User: The target is the BON domain-containing protein from Armatimonas.

Target sequence: MEANKHLAQKSLAAKSIEEKLKNNRTLRDVRREMGKFCLDCTKITLSIRRGTLTIFGKFAPLSGNESIFSDELKALTRALQGMAEVDKVIFQ

Starting antibody Fv: VH: QVQLVQSGAEVKKPGASVKVSCKASGYIFDLSHINWMRQAPGQGLEWMGWIWPLTGDTTYADKFQGRVTFTLDTSISTAYMELSRLRSDDTAVYYCARLYVPPNGVPLFDIWGQGTLVTVSS VL: DVVMTQSPLSLPVTLGQPASISCRSSQSLLDDEGYNYLHWYLQKPGQSPQLLIYEVSNRFSGVPDRFSGSGSGTDFTLKISRVEAEDVGVYYCMQTFEEPPTFGQGTKLEIK

Every structure and binding outcome here is a computed prediction, not a measurement.

Does LC Asp31 to Leu, numbering each chain sequentially, push affinity up or down?

Reply: Far down, by prediction. In CDR-L1, Asp31 rests against target Arg50. Leucine removes a negative charge beside that arginine, which may matter, but the mutant cannot be placed reliably enough to tell.

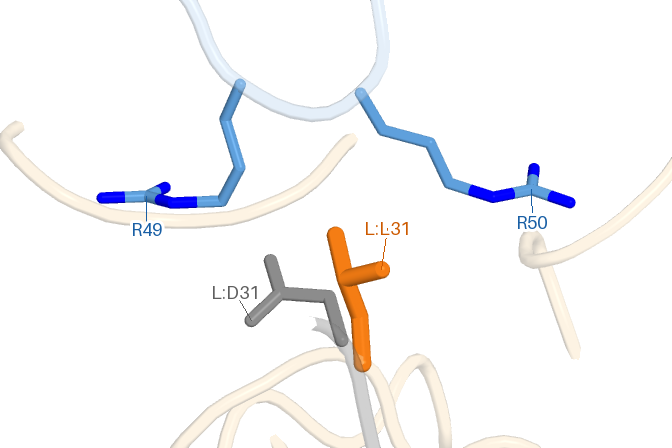
LC Asp31 to Leu, with the old side chain gray, the new one orange, and target Arg49 and Arg50 blue. Only one of the repeated predictions is pictured each time, with dashes for its possible hydrogen bonds; a bond that most other predictions lack is treated as absent in the text.

User: Should HC Val101 to His go into affinity maturation?

Reply: No; it is predicted to undermine binding. This CDR-H3 valine sits against target Thr54 and Ile90, both in strands. A larger, more polar ring may fit poorly there, though its contacts are uncertain.

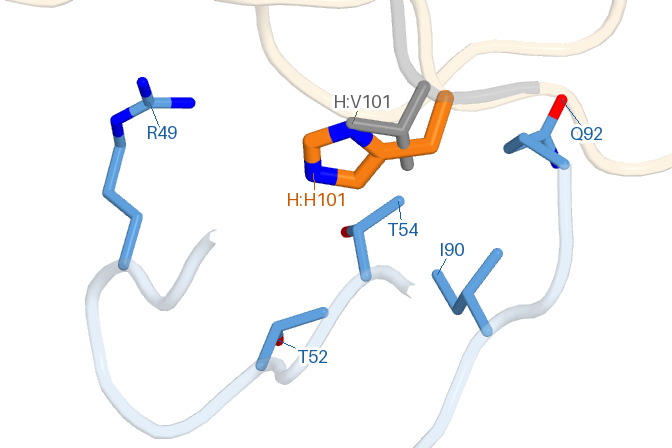
HC Val101 to His, with target Thr54, Ile90 and Gln92.

User: Is binding impaired by HC Trp52 to Phe together with HC Leu99 to Glu?

Reply: Not at all; predicted binding is greatly enhanced, and this becomes the current lead. In CDR-H2, Phe52 keeps tryptophan's contact with target Phe91 but gives up Thr77 and Val89. In CDR-H3, Glu99 trades leucine's packing against target Ile90 for a salt bridge to Lys88. HC Thr55 also reaches target Thr77, while LC Glu33 leaves target Lys20. The new charge pair plausibly helps, but neither mutation can be credited alone.

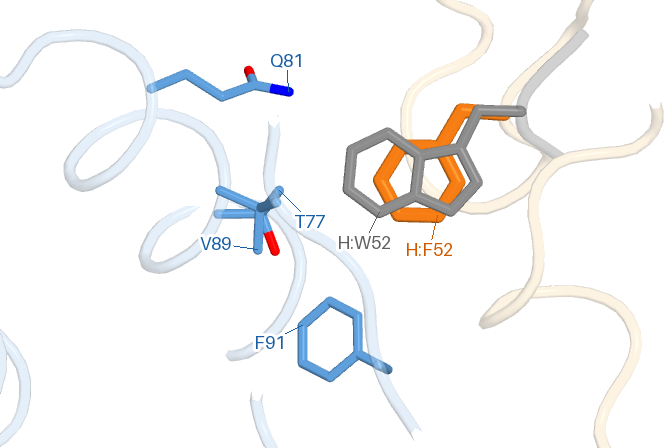
HC Trp52 to Phe, with target Thr77, Val89 and Phe91.

User: Which way does affinity move with HC Phe52 to His plus LC Tyr35 to Ile?

Reply: Down, in the prediction. His52 still touches target Phe91 and adds a hydrogen bond to the Val89 backbone, while HC Leu54 loses target Thr77. In CDR-L1, Ile35 gives up tyrosine's hydrogen bond and most of its packing with target Arg49, which changes partners. This round alone cannot separate the two mutations.

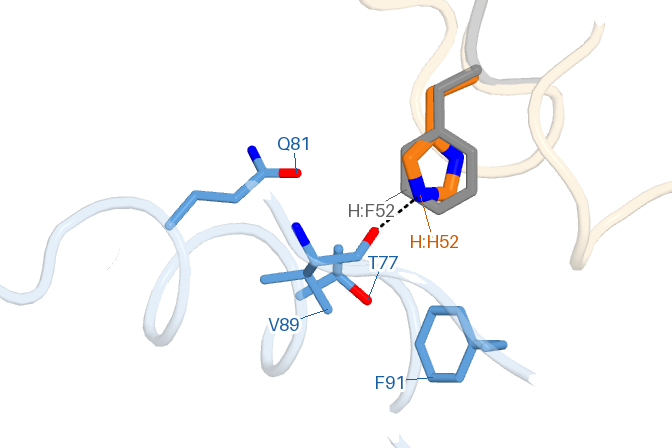
HC Phe52 to His, with target Thr77, Val89 and Phe91.

User: Should LC Tyr35 to Ile go forward by itself?

Reply: Yes; it is predicted to boost binding and joins the current lead. Isoleucine only grazes target Arg49, which gains a salt bridge to LC Asp31 and switches its backbone hydrogen bond from HC Gly105 to HC Asn104. Removing the ring may free the arginine to find better partners. This also points to His52 as the previous round's liability, perhaps because target Phe91 prefers a nonpolar neighbor.

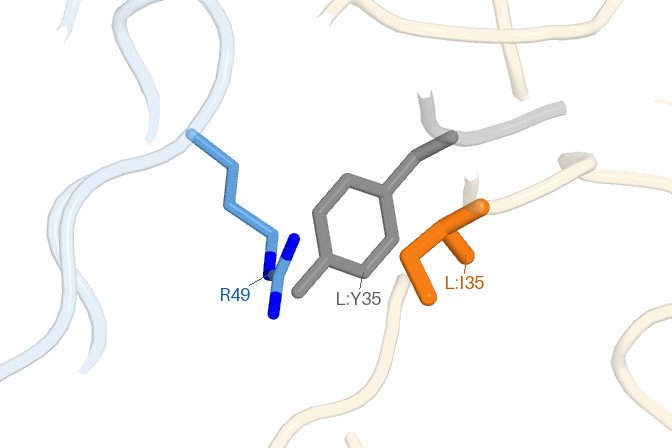
LC Tyr35 to Ile, with target Arg49.

User: Is binding impaired by HC Val101 to Lys with LC Asp32 to Thr?

Reply: Yes, severely, the prediction says. Lys101 keeps valine's contacts with target Thr54, Ile90 and Gln92 and adds a hydrogen bond to Thr54. Thr32 removes a like-charge pairing with target Glu19 and touches Ser16. These seemingly favorable contacts do not explain the loss.

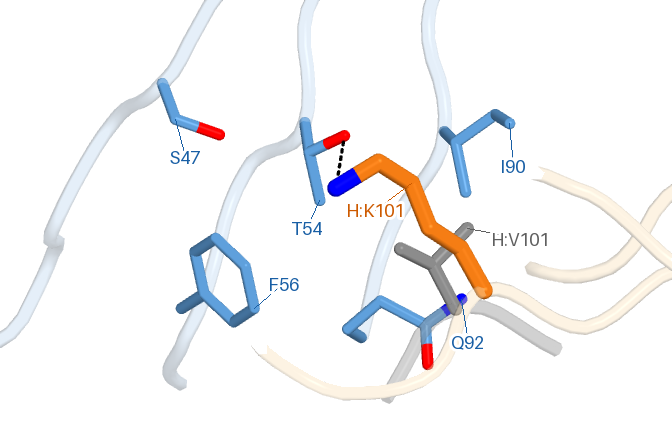
HC Val101 to Lys, with target Thr54, Ile90 and Gln92.

User: Do HC Leu31 to Val and LC Phe97 to Ile together raise or lower affinity?

Reply: They lower predicted affinity sharply. In CDR-H1, valine still meets target Phe91. In CDR-L3, isoleucine stays against target Arg50, but the backbone hydrogen bond to it disappears. That loss may outweigh new hydrogen bonds from CDR-L1 to target Ser16 and Asn23, though either mutation could be responsible.

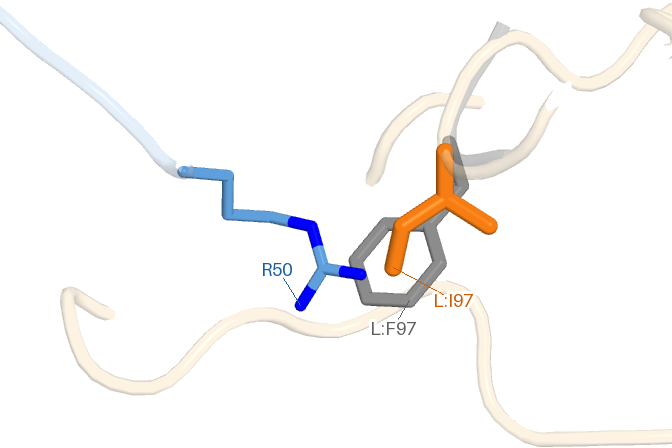
LC Phe97 to Ile, with target Arg50.

User: Should HC Val101 to Thr and LC Ile35 to Leu go into affinity maturation?

Reply: No; they are expected to weaken binding greatly. Threonine resembles valine in shape but is polar, and it keeps target Ile90 while losing Thr54 and Gln92. Leu35 presses on target Arg49, which isoleucine only brushes. Lost strand packing or a crowded arginine could each contribute.

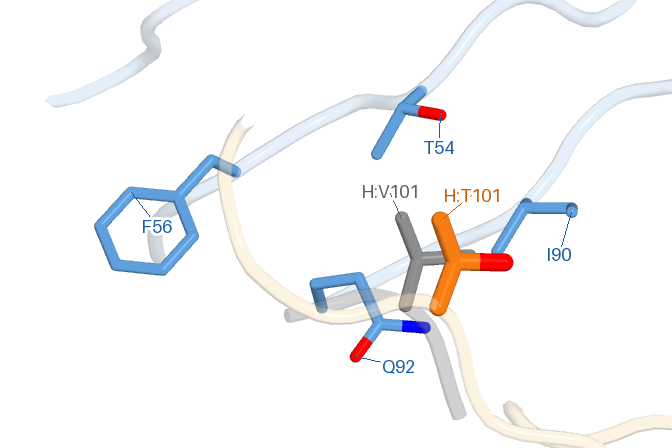
HC Val101 to Thr, with target Thr54, Ile90 and Gln92.

User: Is binding impaired by HC Asp57 to Ser?

Reply: Yes, modelled binding is impaired. This CDR-H2 aspartate forms a salt bridge with Arg78 and a hydrogen bond with Gln81 on a target helix. Neutral serine keeps only the latter. The bridge from LC Asp31 to target Arg49 also goes, and new contacts between HC Thr55 and target Gln81 apparently cannot compensate.

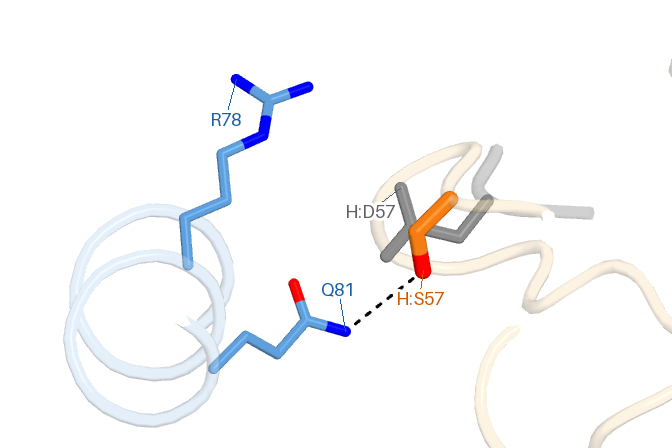
HC Asp57 to Ser, with target Arg78 and Gln81.

User: Does HC Thr55 to Asp with HC Asp57 to Leu push affinity up or down?

Reply: Steeply down, as computed. Thr55 lies against target Thr77 and Arg78, with a backbone hydrogen bond to the latter. Asp55 retains only the Arg78 packing and bonds to Gln81 instead. Leu57 touches target Gln81 but loses aspartate's polar links. The relocated negative charge does not recover the salt bridge, which may explain part of the drop.

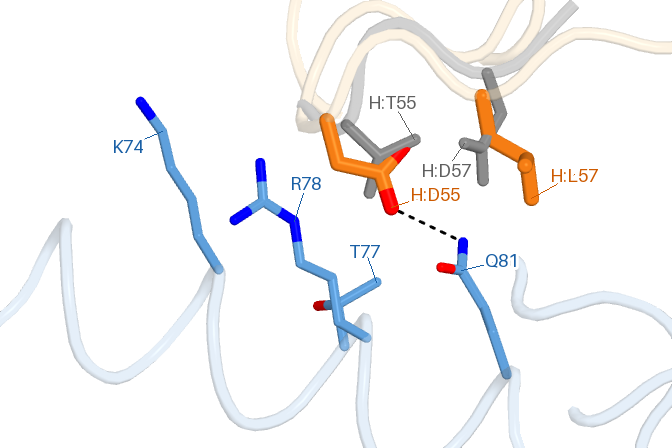
HC Thr55 to Asp and HC Asp57 to Leu, with target Thr77, Arg78 and Gln81.

User: Should HC Thr55 to Gly be carried forward?

Reply: No; predicted binding falls a long way. Glycine loses target Thr77 and the backbone hydrogen bond, scarcely reaching Arg78. HC Asp57 loses its salt bridge too, suggesting that threonine helps hold the arginine in position.

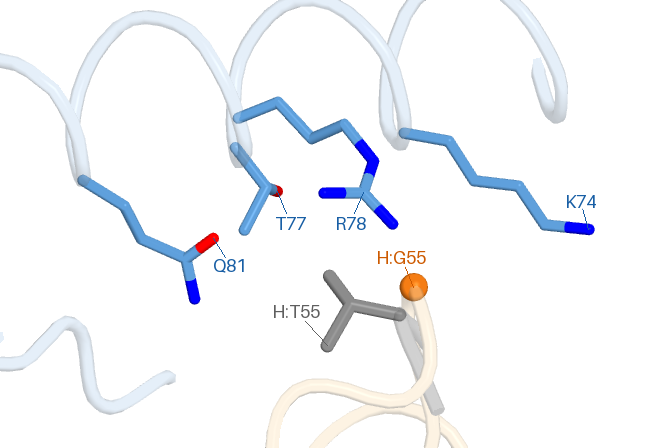
HC Thr55 to Gly, with target Thr77, Arg78 and Gln81.

User: Does HC Asp57 to Glu impair binding?

Reply: Yes, according to the prediction. Glutamate keeps the charge and the hydrogen bond to target Gln81, yet loses the Arg78 bridge. Its extra length probably misplaces the carboxylate, and CDR-L1's added hydrogen bonds to target Ser16 and Asn23 seem not to make up for it.

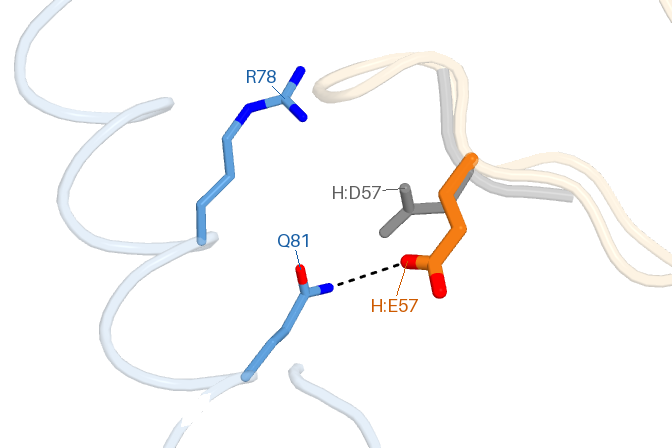
HC Asp57 to Glu, with target Arg78 and Gln81.

User: Where do HC Phe52 to Thr and LC Asp31 to Ser take affinity?

Reply: Far down, by prediction. Thr52 loses target Phe91 and finds no stable partner. Ser31 gives up the salt bridge to target Arg49 and just skims Arg50. HC Asp57 also loses its hydrogen bond to target Gln81. Aromatic packing and a charge pair vanish together, so their costs cannot be separated.

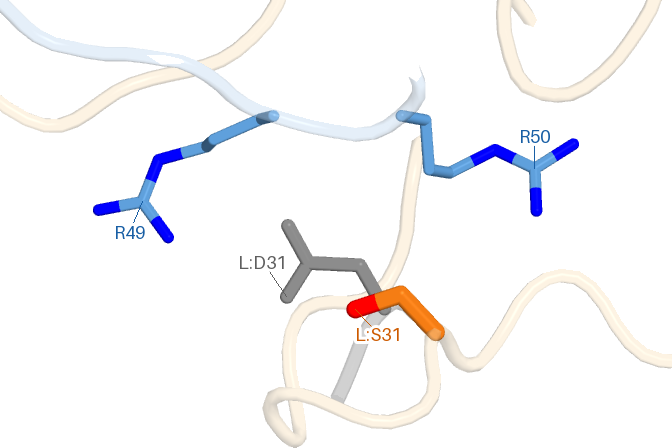
LC Asp31 to Ser, with target Arg49 and Arg50.

User: Should HC Trp50 to Gln go into affinity maturation?

Reply: It is optional; predicted binding is about the same, and the current lead keeps tryptophan. This CDR-H2 position swaps packing against target Lys88 for a hydrogen bond to it. Lysine offers both a hydrocarbon stem and a charged tip, so the trade may be even.

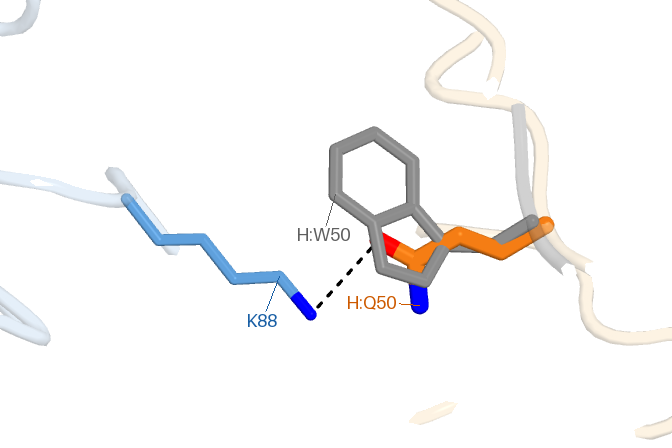
HC Trp50 to Gln, with target Lys88.

User: Is binding impaired by HC Asp57 to Gln?

Reply: Yes, it is predicted to weaken. Glutamine hydrogen-bonds to target Gln81 and lies against it, but a neutral amide cannot form the Arg78 salt bridge. As with serine, LC Asp31 also loses its bridge to target Arg49. Contact with Gln81 appears to be no substitute.

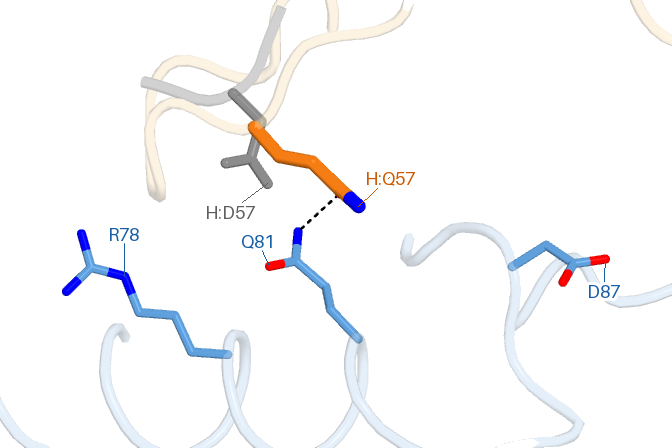
HC Asp57 to Gln, with target Arg78, Gln81 and Asp87.

User: Does HC Thr55 to Asn plus LC Phe97 to Leu move affinity up or down?

Reply: Down by a wide margin, as modelled. Asn55 only brushes the target helix where threonine sits snugly, and the backbone hydrogen bond to Arg78 goes. Leu97 still touches target Arg50 but likewise loses its backbone hydrogen bond. Either loss could matter, despite new contacts from LC Asp32 to target Lys15, Ser16 and Glu19.

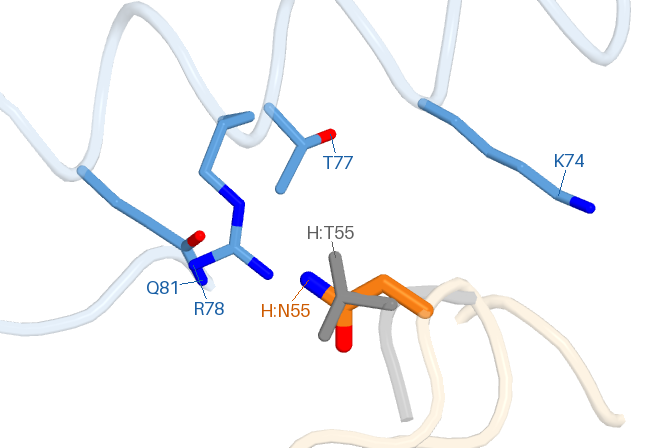
HC Thr55 to Asn, with target Thr77, Arg78 and Gln81.

User: Which design is best overall?

Reply: The one carrying HC Trp52 to Phe, HC Leu99 to Glu and LC Tyr35 to Ile. It is predicted to bind far better than the start, with a confidently modelled interface.

Final sequence: VH: QVQLVQSGAEVKKPGASVKVSCKASGYIFDLSHINWMRQAPGQGLEWMGWIFPLTGDTTYADKFQGRVTFTLDTSISTAYMELSRLRSDDTAVYYCAREYVPPNGVPLFDIWGQGTLVTVSS VL: DVVMTQSPLSLPVTLGQPASISCRSSQSLLDDEGINYLHWYLQKPGQSPQLLIYEVSNRFSGVPDRFSGSGSGTDFTLKISRVEAEDVGVYYCMQTFEEPPTFGQGTKLEIK

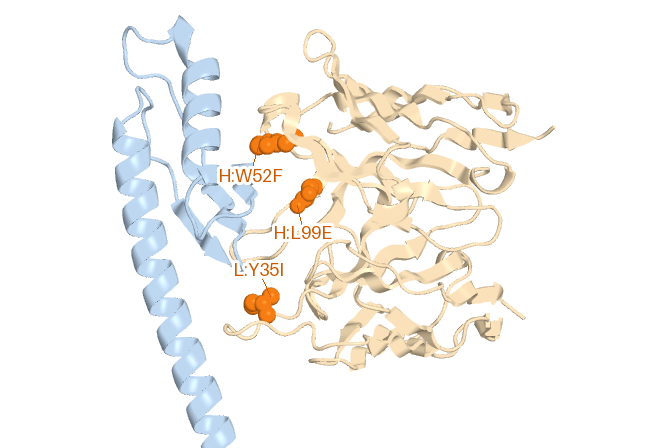
The final complex, with the target pale blue, the binder pale orange and side chains that differ from the start as orange spheres.

User: What does this target want from a binder?

Reply: The predictions favor well-placed acids facing its basic residues: HC Asp57 at target Arg78, HC Glu99 at target Lys88, LC Asp31 and Glu33 at target Arg49, and LC Glu98 at target Arg50. Reach seems to matter as well as charge, since even glutamate falls short at HC 57.

Along the target's strands, they favor nonpolar side chains, with aromatic HC Phe52 against Phe91 and compact HC Val101 against Thr54, Ile90 and Gln92. HC Thr55 suits the helix, LC Ile35 appears to leave target Arg49 room, and HC 50 accepts tryptophan or glutamine.

They disfavor replacing HC Asp57, glycine at HC 55, histidine at HC 52 or 101, and leucine at LC 31. Keeping LC Phe97 and avoiding lysine or threonine at HC 101 also look prudent, though that evidence comes only from paired mutations.